Mutating a nanobody against a STAS domain-containing protein

The target is a STAS domain-containing protein: MTAAVVLAPVLDLRAAEPLKGELLAARGQALTLDGSAVERLGGLCLQLLLSAIRTWRADGQVLTFVNASEALTTQWSAFGASPSDLSAQDAPQ

The starting nanobody, numbered sequentially, is: QVQLVESGGGLVQVGGSLRLSCVVSGSIGSRNIYGWYRQAPGKRREMVADINYNGNTNYAGSVKGRFTISRDNAKKTSYLQMNNVKPEDTGVYYCRLLSGFDYWGQGTQVTVSS

Here is the predicted structure of the unmutated complex.
């Protein structure tokens, strides 16, 4: 069963603890992340998302990022993070 | 448990219209995404449209301007209005819901005939 996390519009400092909770609850499963609503990305939430990408890879589980908003993509790149992190891995068939 | 049930598929003539519905049963969160995907025989399942909880929509280029996705939160229902259908729109249409989990419906057949 694939877990899903739909990102909040404002991923600032206040969003970090709820986001961490959602990611921890999804761990151990394949995960779909939806970024369609994201308007702002803060550094702490960026670190949580990068950590999740690394954690799923280390767990041997698929993490698929879908519908990254223009704001998310732009701010991700502005922090110097790789735009390839927001590309979908293998989608389930 | 959450279940998705598609309806409204069937036979439609080229240039005609058809409306698909996806009804969700069970408890779902407020931050969710409805999507519609389709698959022709021997082809990969492809995205058709999705709509997030803020009403933001995305469409595949092949359907933009012809198809419209909408949602009714009170009824936990997603709709796909298919106008000016073409033979290449033939396939099985699947409802998708992202809400804690990545849920899929069983599919409904749409066949576009001349």
């Amino acid at each position: 069963m694939t877990a899903a996390v739909v990102l909040a519009p404002v991923l600032d400092l206040r969003a970090a603890e709820p986001l961490k909770g959602e990611l921890l609850a999804a761990r151990g499963q394949a995960l779909t992340l939806d970024g369609s609503a994201v308007e702002r990305l803060g550094g702490l939430c960026l670190q949580l998302l990068l950590s999740a990408i690394r954690t799923w890879r280390a767990d041997g589980q698929v993490l698929t990022f879908v519908n990254a908003s223009e704001a998310l993509t732009t701010q991700w790149s502005a922090f110097g993070a790789s735009p390839s992190d927001l590309s979908a891995q293998d989608a389930p068939q | 448990q959450v279940q998705l049930v598609e309806s409204g598929g069937g036979l439609v003539q080229v240039g005609g219209s058809l409306r698909l519905s996806c009804v969700v049963s069970g408890s779902i969160g407020s931050r969710n995404i409805y999507g519609w995907y389709r698959q022709a025989p021997g082809k990969r399942r492809e995205m058709v449209a999705d709509i997030n909880y803020n009403g933001n929509t995305n469409y595949a280029g092949s359907v933009k301007g012809r198809f419209t996705i909408s949602r009714d939160n009170a009824k936990k229902t997603s709709y796909l209005q298919m106008n000016n259908v073409k033979p290449e729109d033939t396939g099985v249409y699947y409802c998708r819901l992202l809400s804690g989990f990545d849920y899929w419906g069983q599919g409904t057949q749409v066949t576009v005939s001349s």

Every structure and binding outcome here is computed, not measured.

What does N58D do to binding? The nanobody's Asn58, in CDR2, only grazes target Asn67. Predicted binding becomes much weaker, so the starting design stays. Asp58 makes no steady contact, although nanobody Arg44 and Trp104 reach target Asp90 and Pro92. A negative charge may be unwelcome here.

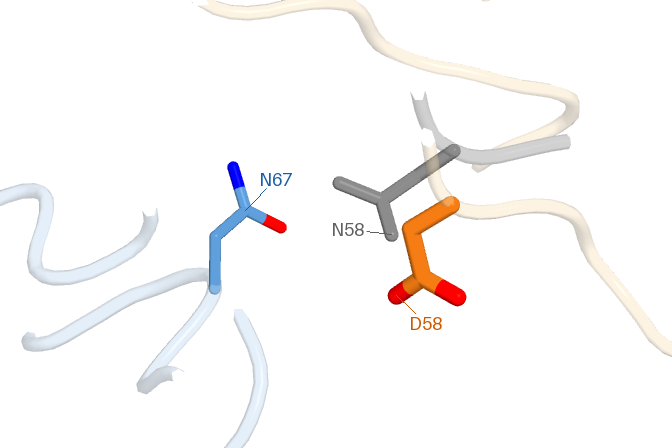
N58D near target Asn67, with the old side chain gray, the new one orange and target residues blue. Each close-up shows one of several predicted models, with close polar atoms joined by dashes; the text goes by what most predictions agree on, which may be fewer bonds.

Is D102E worth pursuing? In CDR3, Asp102 pairs backbones with target Thr2, packs against it and hydrogen-bonds to target Thr32. The mutant is predicted to bind better and becomes the best design so far. Glu102 makes the same contacts, so they don't explain the gain, though its extra length may ease the reach.

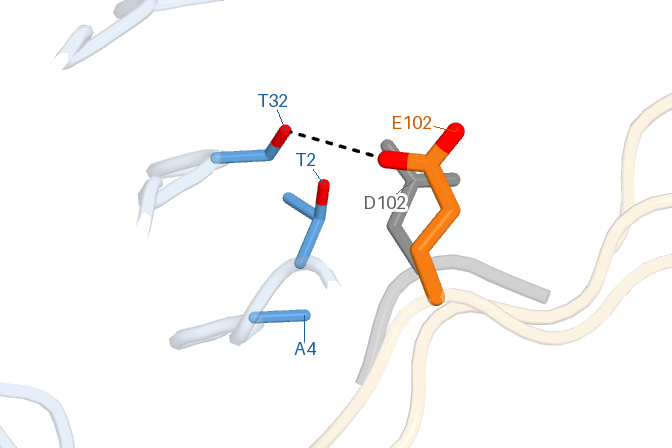
D102E with target Thr2, Ala4 and Thr32.

Do D50N, N52K and F101W add up to a gain, a loss or neither? Nanobody Asp50 and Asn52 hydrogen-bond to target Asn67 and Ser36 respectively, and Phe101 rests on target Met1. The prediction is a large loss, and the mutant is dropped. No reliable complex emerges, leaving the cause open.

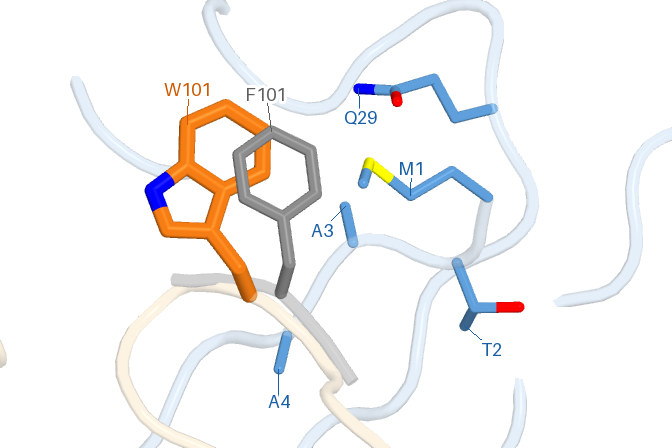
F101W, overlaid on the earlier pose, with target Met1, Ala3 and Gln29.

Could R31I, I33L and G100A weaken the interaction? In CDR1, Arg31 forms a salt bridge with target Glu22, hydrogen-bonds to Val6's backbone and packs against Val6 and Ala8. Ile33 touches target Val6 and Asp34, while Gly100 pairs backbones with target Ala4. They likely weaken it greatly and are discarded. The nanobody docks differently: Ile31 and Leu33 lack steady contacts, and Ala100 moves to target Ala8, Pro18 and Leu19. Losing arginine's charge may remove an anchor.

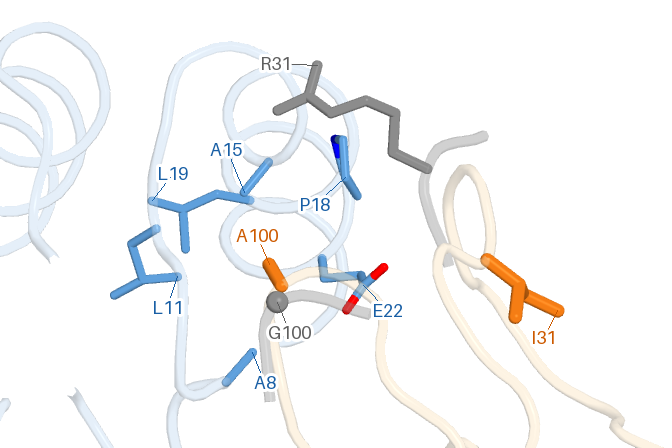
G100A and R31I, with the old binder overlaid on the new pose, near target Ala8, Pro18 and Glu22.

How do Y53N, N58D and S99T affect binding? Nanobody Tyr53 lies against target Val6, Pro9 and Ala37 and hydrogen-bonds to Leu7's backbone. Asn58 now hydrogen-bonds to target Asn67, and Ser99 skims target Ala4. Predicted binding falls sharply, so none is kept. No dependable pose is found; N58D already hurt alone, and removing the ring may add to that.

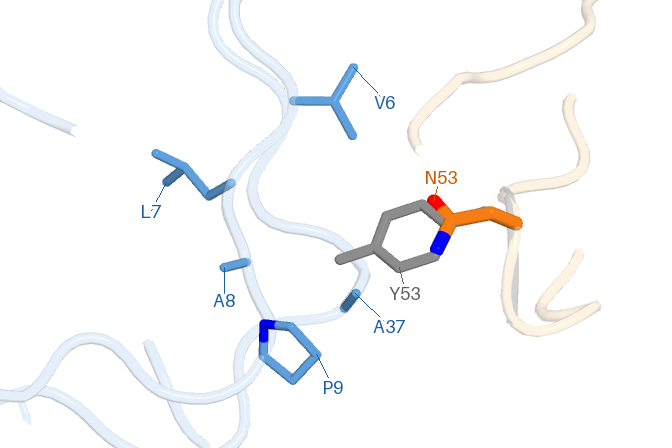
Y53N, overlaid on the earlier pose, with target Val6, Leu7, Pro9 and Ala37.

Is the R31L, N32T, I33L mutant worth taking further? All three CDR1 residues meet target Val6, Asn32 only faintly, and Arg31 also holds target Glu22. No, it is expected to bind far worse. Its placement is uncertain, but leucine, like isoleucine, cannot form the salt bridge.

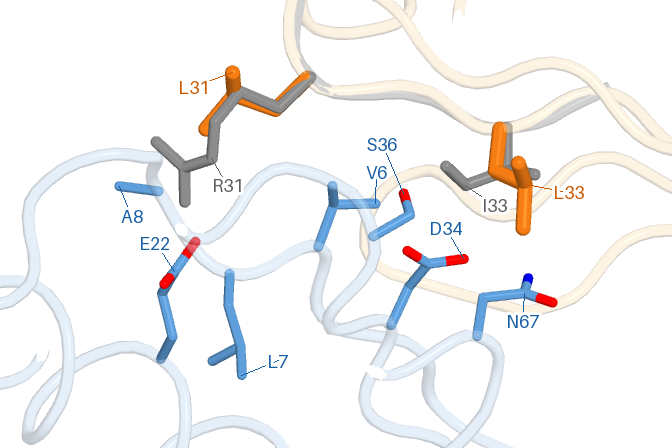
R31L and I33L with target Val6, Glu22 and Asp34.

Are N52Q, L98F and E102T a gain, a loss or neutral? Nanobody Asn52 bonds to target Ser36, Leu98 packs against target Ala4 and Thr32, and Glu102 holds target Thr2 and Thr32. They are a large predicted loss and are set aside. Without a trustworthy pose, none can be singled out.

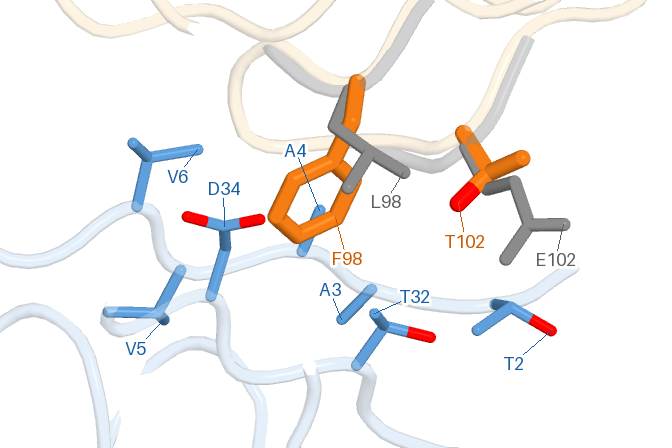
L98F and E102T, overlaid on the earlier pose, with target Thr2, Ala4 and Thr32.

Might I33Q, D50N and L98M loosen the interaction? Nanobody Ile33 touches target Val6 and Asp34, Asp50 bonds to target Asn67, and Leu98 covers target Ala4 and Thr32. Yes, considerably in the prediction, so they are rejected. Gln33 and nanobody Arg96 bond to target Asp34, and Met98 spreads onto Val6 and Asp34. However, Asn50 switches to target Ser36, which Asn52 releases, and Arg31 stops packing on Val6. The new contacts apparently don't replace the old arrangement.

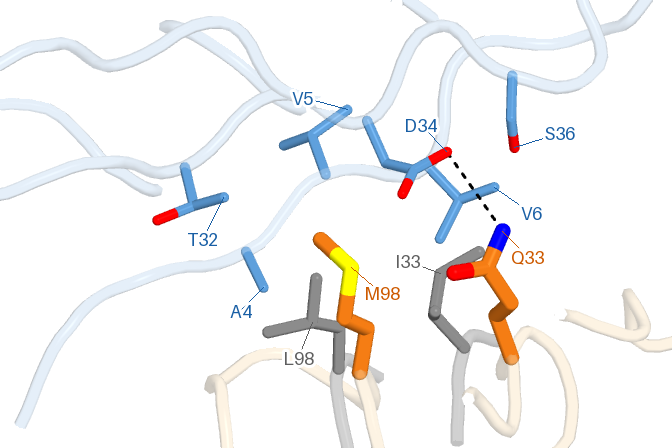
L98M and I33Q with target Ala4, Val6, Thr32 and Asp34.

What follows from N54R, N58K and F101Y? Nanobody Asn54 brushes target Pro9 and Ala37, Asn58 bonds to target Asn67, and Phe101 rests on target Met1. Predicted binding strengthens, making this the best design so far. Arg54 packs against Pro9 and Ala37 and forms a salt bridge with target Glu39, Lys58 keeps the Asn67 bond, and Tyr101 adds target Ala3. Positive charge plausibly suits this acidic edge, though the credit cannot be divided.

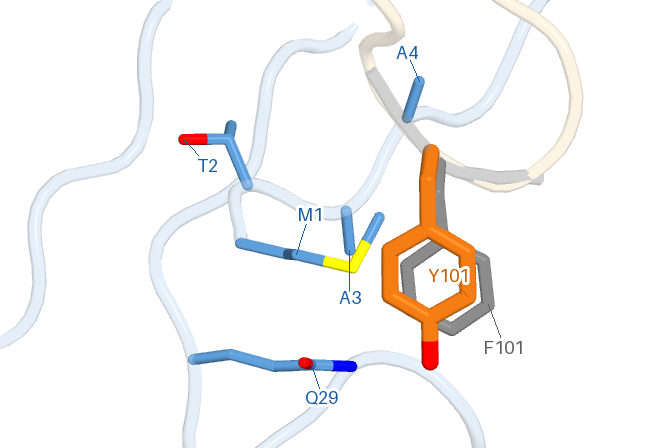
F101Y with target Met1, Ala3 and Gln29.

Is the R31K, N52I, L98F mutant worth keeping? Nanobody Arg31 grips target Val6, Ala8 and Glu22, Asn52 bonds to target Ser36, and Leu98 sits on target Ala4 and Thr32. No, it is predicted to bind much worse. Lys31 keeps the polar bonds but loses the packing, and Ile52 trades the Ser36 bond for contact with target Ala37. Phe98 touches more of the target, yet Tyr53 loses target Leu7 and Ala37, suggesting CDR2 is unseated.

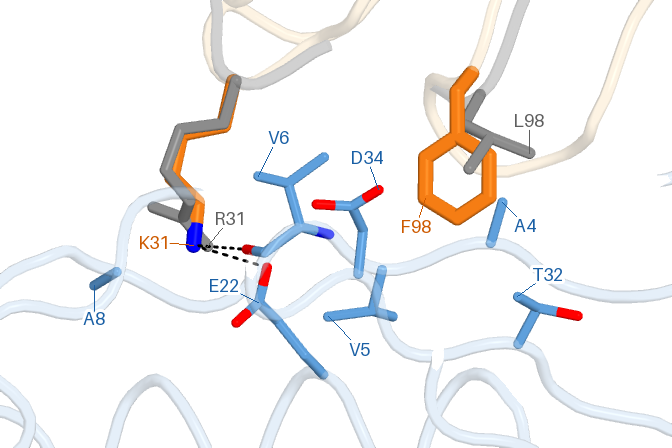
L98F and R31K with target Ala4, Val6, Glu22 and Thr32.

Do G29R, I33L and Y101G bring a gain, a loss or no change? Nanobody Gly29 has no steady partner, Ile33 touches target Val6 and Asp34, and Tyr101 covers target Met1 and Ala3. They bring a predicted gain and give the best design so far. The contacts don't explain it: Arg29 finds no steady partner, Leu33 and Gly101 only graze the target, and Arg54 and Lys58 let go of target Ala37 and Asn67 respectively.

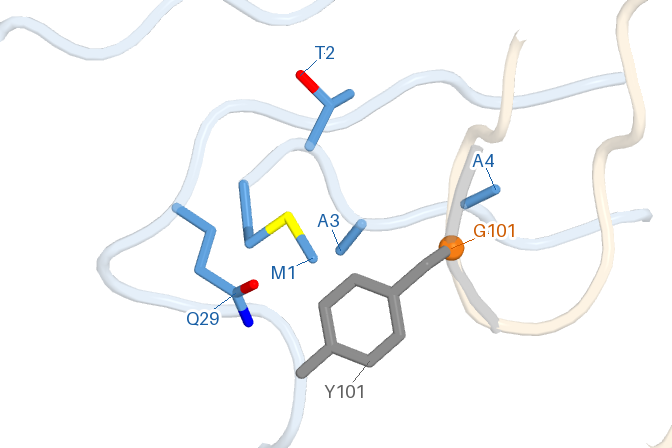
Y101G with target Met1, Thr2, Ala3 and Ala4.

Could R31N, N32L and L98W weaken binding? Nanobody Arg31 holds target Val6 and Glu22, Asn32 skims Val6, and Leu98 packs against target Ala4, Thr32 and Asp34. Yes, the predicted drop is steep, and they are abandoned. No credible pose results; the missing charge or tryptophan's bulk could be responsible.

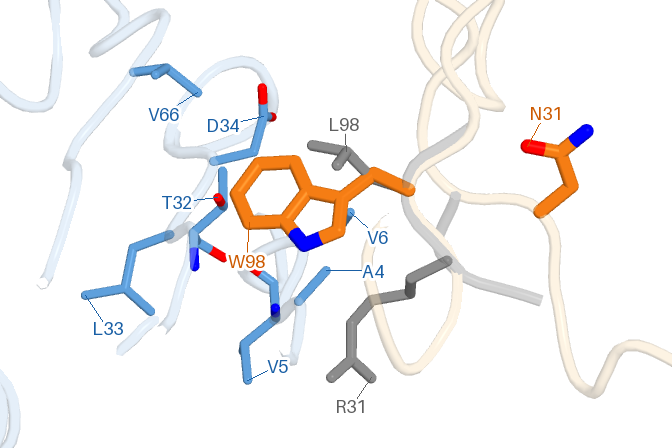
L98W and R31N, overlaid on the earlier pose, with target Ala4, Val6, Thr32 and Asp34.

What consequence does Y53P have? Nanobody Tyr53 packs against target Val6 and Ala37 and bonds to Leu7's backbone. Predicted binding becomes far weaker, so tyrosine stays. Pro53 retains only Val6, and nanobody Arg31 and Leu98 lose packing, although Arg29 reaches target Glu22. Proline has neither tyrosine's reach nor a hydrogen-bond donor, which probably matters here.

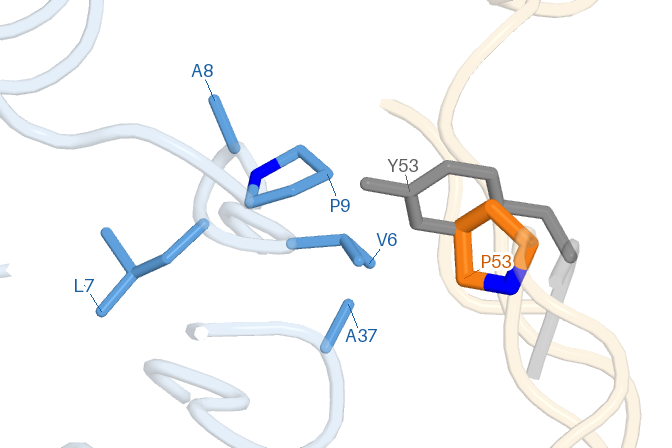
Y53P with target Val6, Leu7 and Ala37.

Is R54W worth pursuing? Nanobody Arg54 leans on target Pro9 and pairs with target Glu39. No, it is modelled as binding much worse. Trp54 packs against Pro9 and Ala37, but the salt bridge vanishes and neighboring Tyr53 loses its hold. The large ring may crowd the tyrosine out.

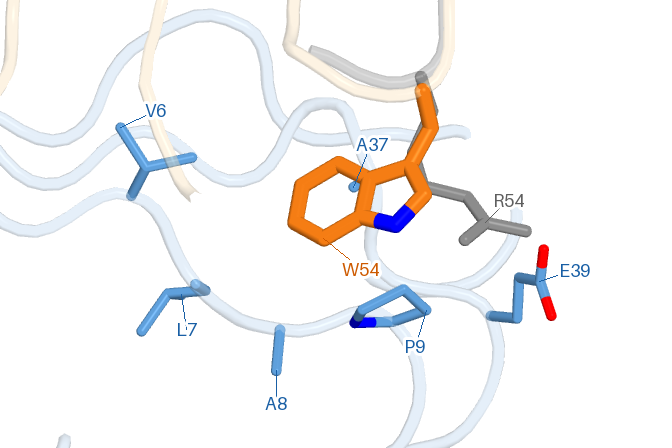
R54W with target Pro9, Ala37 and Glu39.

Are G100V, G101D and E102R a gain, a loss or neutral? In CDR3, Gly100 and Glu102 pair backbones with target Ala4 and Thr2 respectively, Glu102 also bonds to target Thr32, and Gly101 touches lightly. They are a heavy predicted loss and are not kept. Val100 preserves its pairing and Asp101 meets target Met1. Arg102 still touches Thr2 but gives up the backbone pairing and Thr32, forming a salt bridge with target Asp90. That may misalign the nanobody, since Tyr53 also loses its bond to target Leu7.

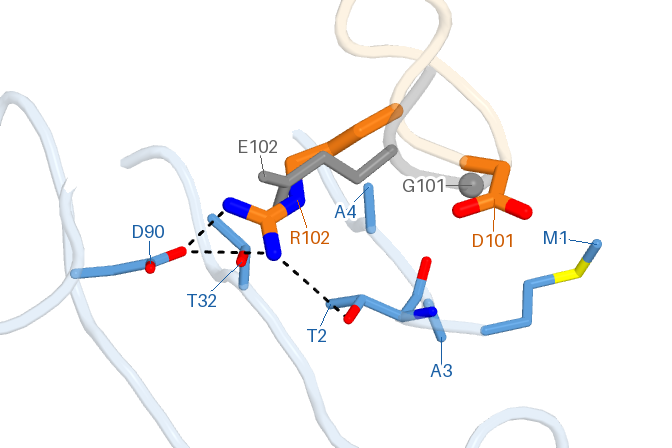
E102R and G101D with target Met1, Thr2, Thr32 and Asp90.

Could N32T, D50Q and S99R undermine the interaction? Nanobody Asp50 bonds to target Asn67, while Asn32 and Ser99 brush target Val6 and Ala4 respectively. They likely weaken it severely and are dropped. The complex cannot be modelled reliably, so the cause is unclear.

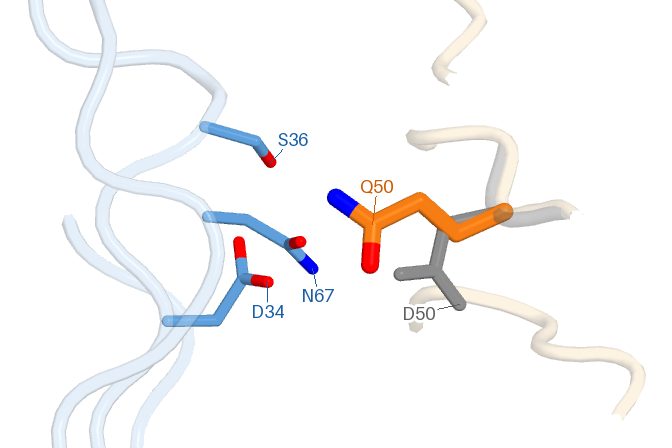
D50Q, overlaid on the earlier pose, with target Asp34, Ser36 and Asn67.

What do Y53W, R54W and G101V do to binding? Nanobody Tyr53 and Arg54 hold the target's Val6, Leu7, Pro9, Ala37 and Glu39, while Gly101 skims target Thr2 to Ala4. Predicted binding weakens greatly, and the mutant is discarded. No convincing pose appears, but R54W was damaging alone and may suffice.

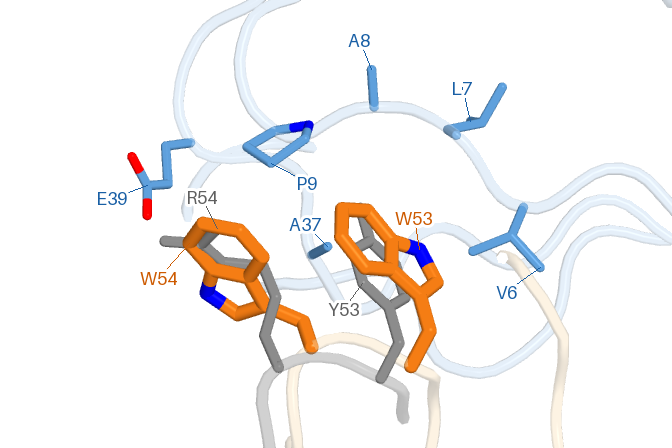
R54W and Y53W with target Val6, Pro9, Ala37 and Glu39.

The best design overall carries G29R, I33L, N54R, N58K, F101G and D102E, and is predicted to bind far better than the start: QVQLVESGGGLVQVGGSLRLSCVVSGSIRSRNLYGWYRQAPGKRREMVADINYRGNTKYAGSVKGRFTISRDNAKKTSYLQMNNVKPEDTGVYYCRLLSGGEYWGQGTQVTVSS

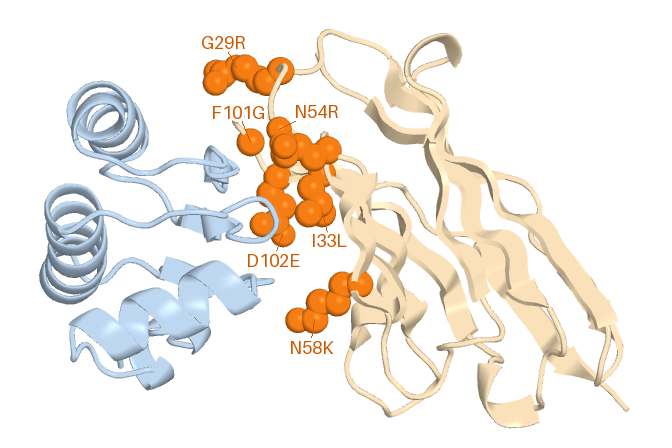
The final complex, target pale blue and nanobody pale orange, with changed side chains as orange spheres.

What does this target want? The predictions favor a CDR3 whose Gly100 and Glu102 pair backbones with target Ala4 and Thr2, with glutamate preferred over aspartate at 102. They also favor Tyr53 against target Val6, Leu7 and Ala37, and Arg54 reaching target Glu39.

Every better design keeps Arg31 for target Val6 and Glu22, Leu98 for target Ala4 and Thr32, and short polar Asp50 and Asn52 for target Asn67 and Ser36. Replacements there always fared badly, but only in combinations, so their individual importance is inferred. Position 101 needs no large side chain.

The predictions argue most directly against proline at 53, tryptophan at 54 and aspartate at 58, and more tentatively against larger residues at 98. Extra contacts tend not to help when they come at the expense of the existing hydrogen bonds and salt bridges.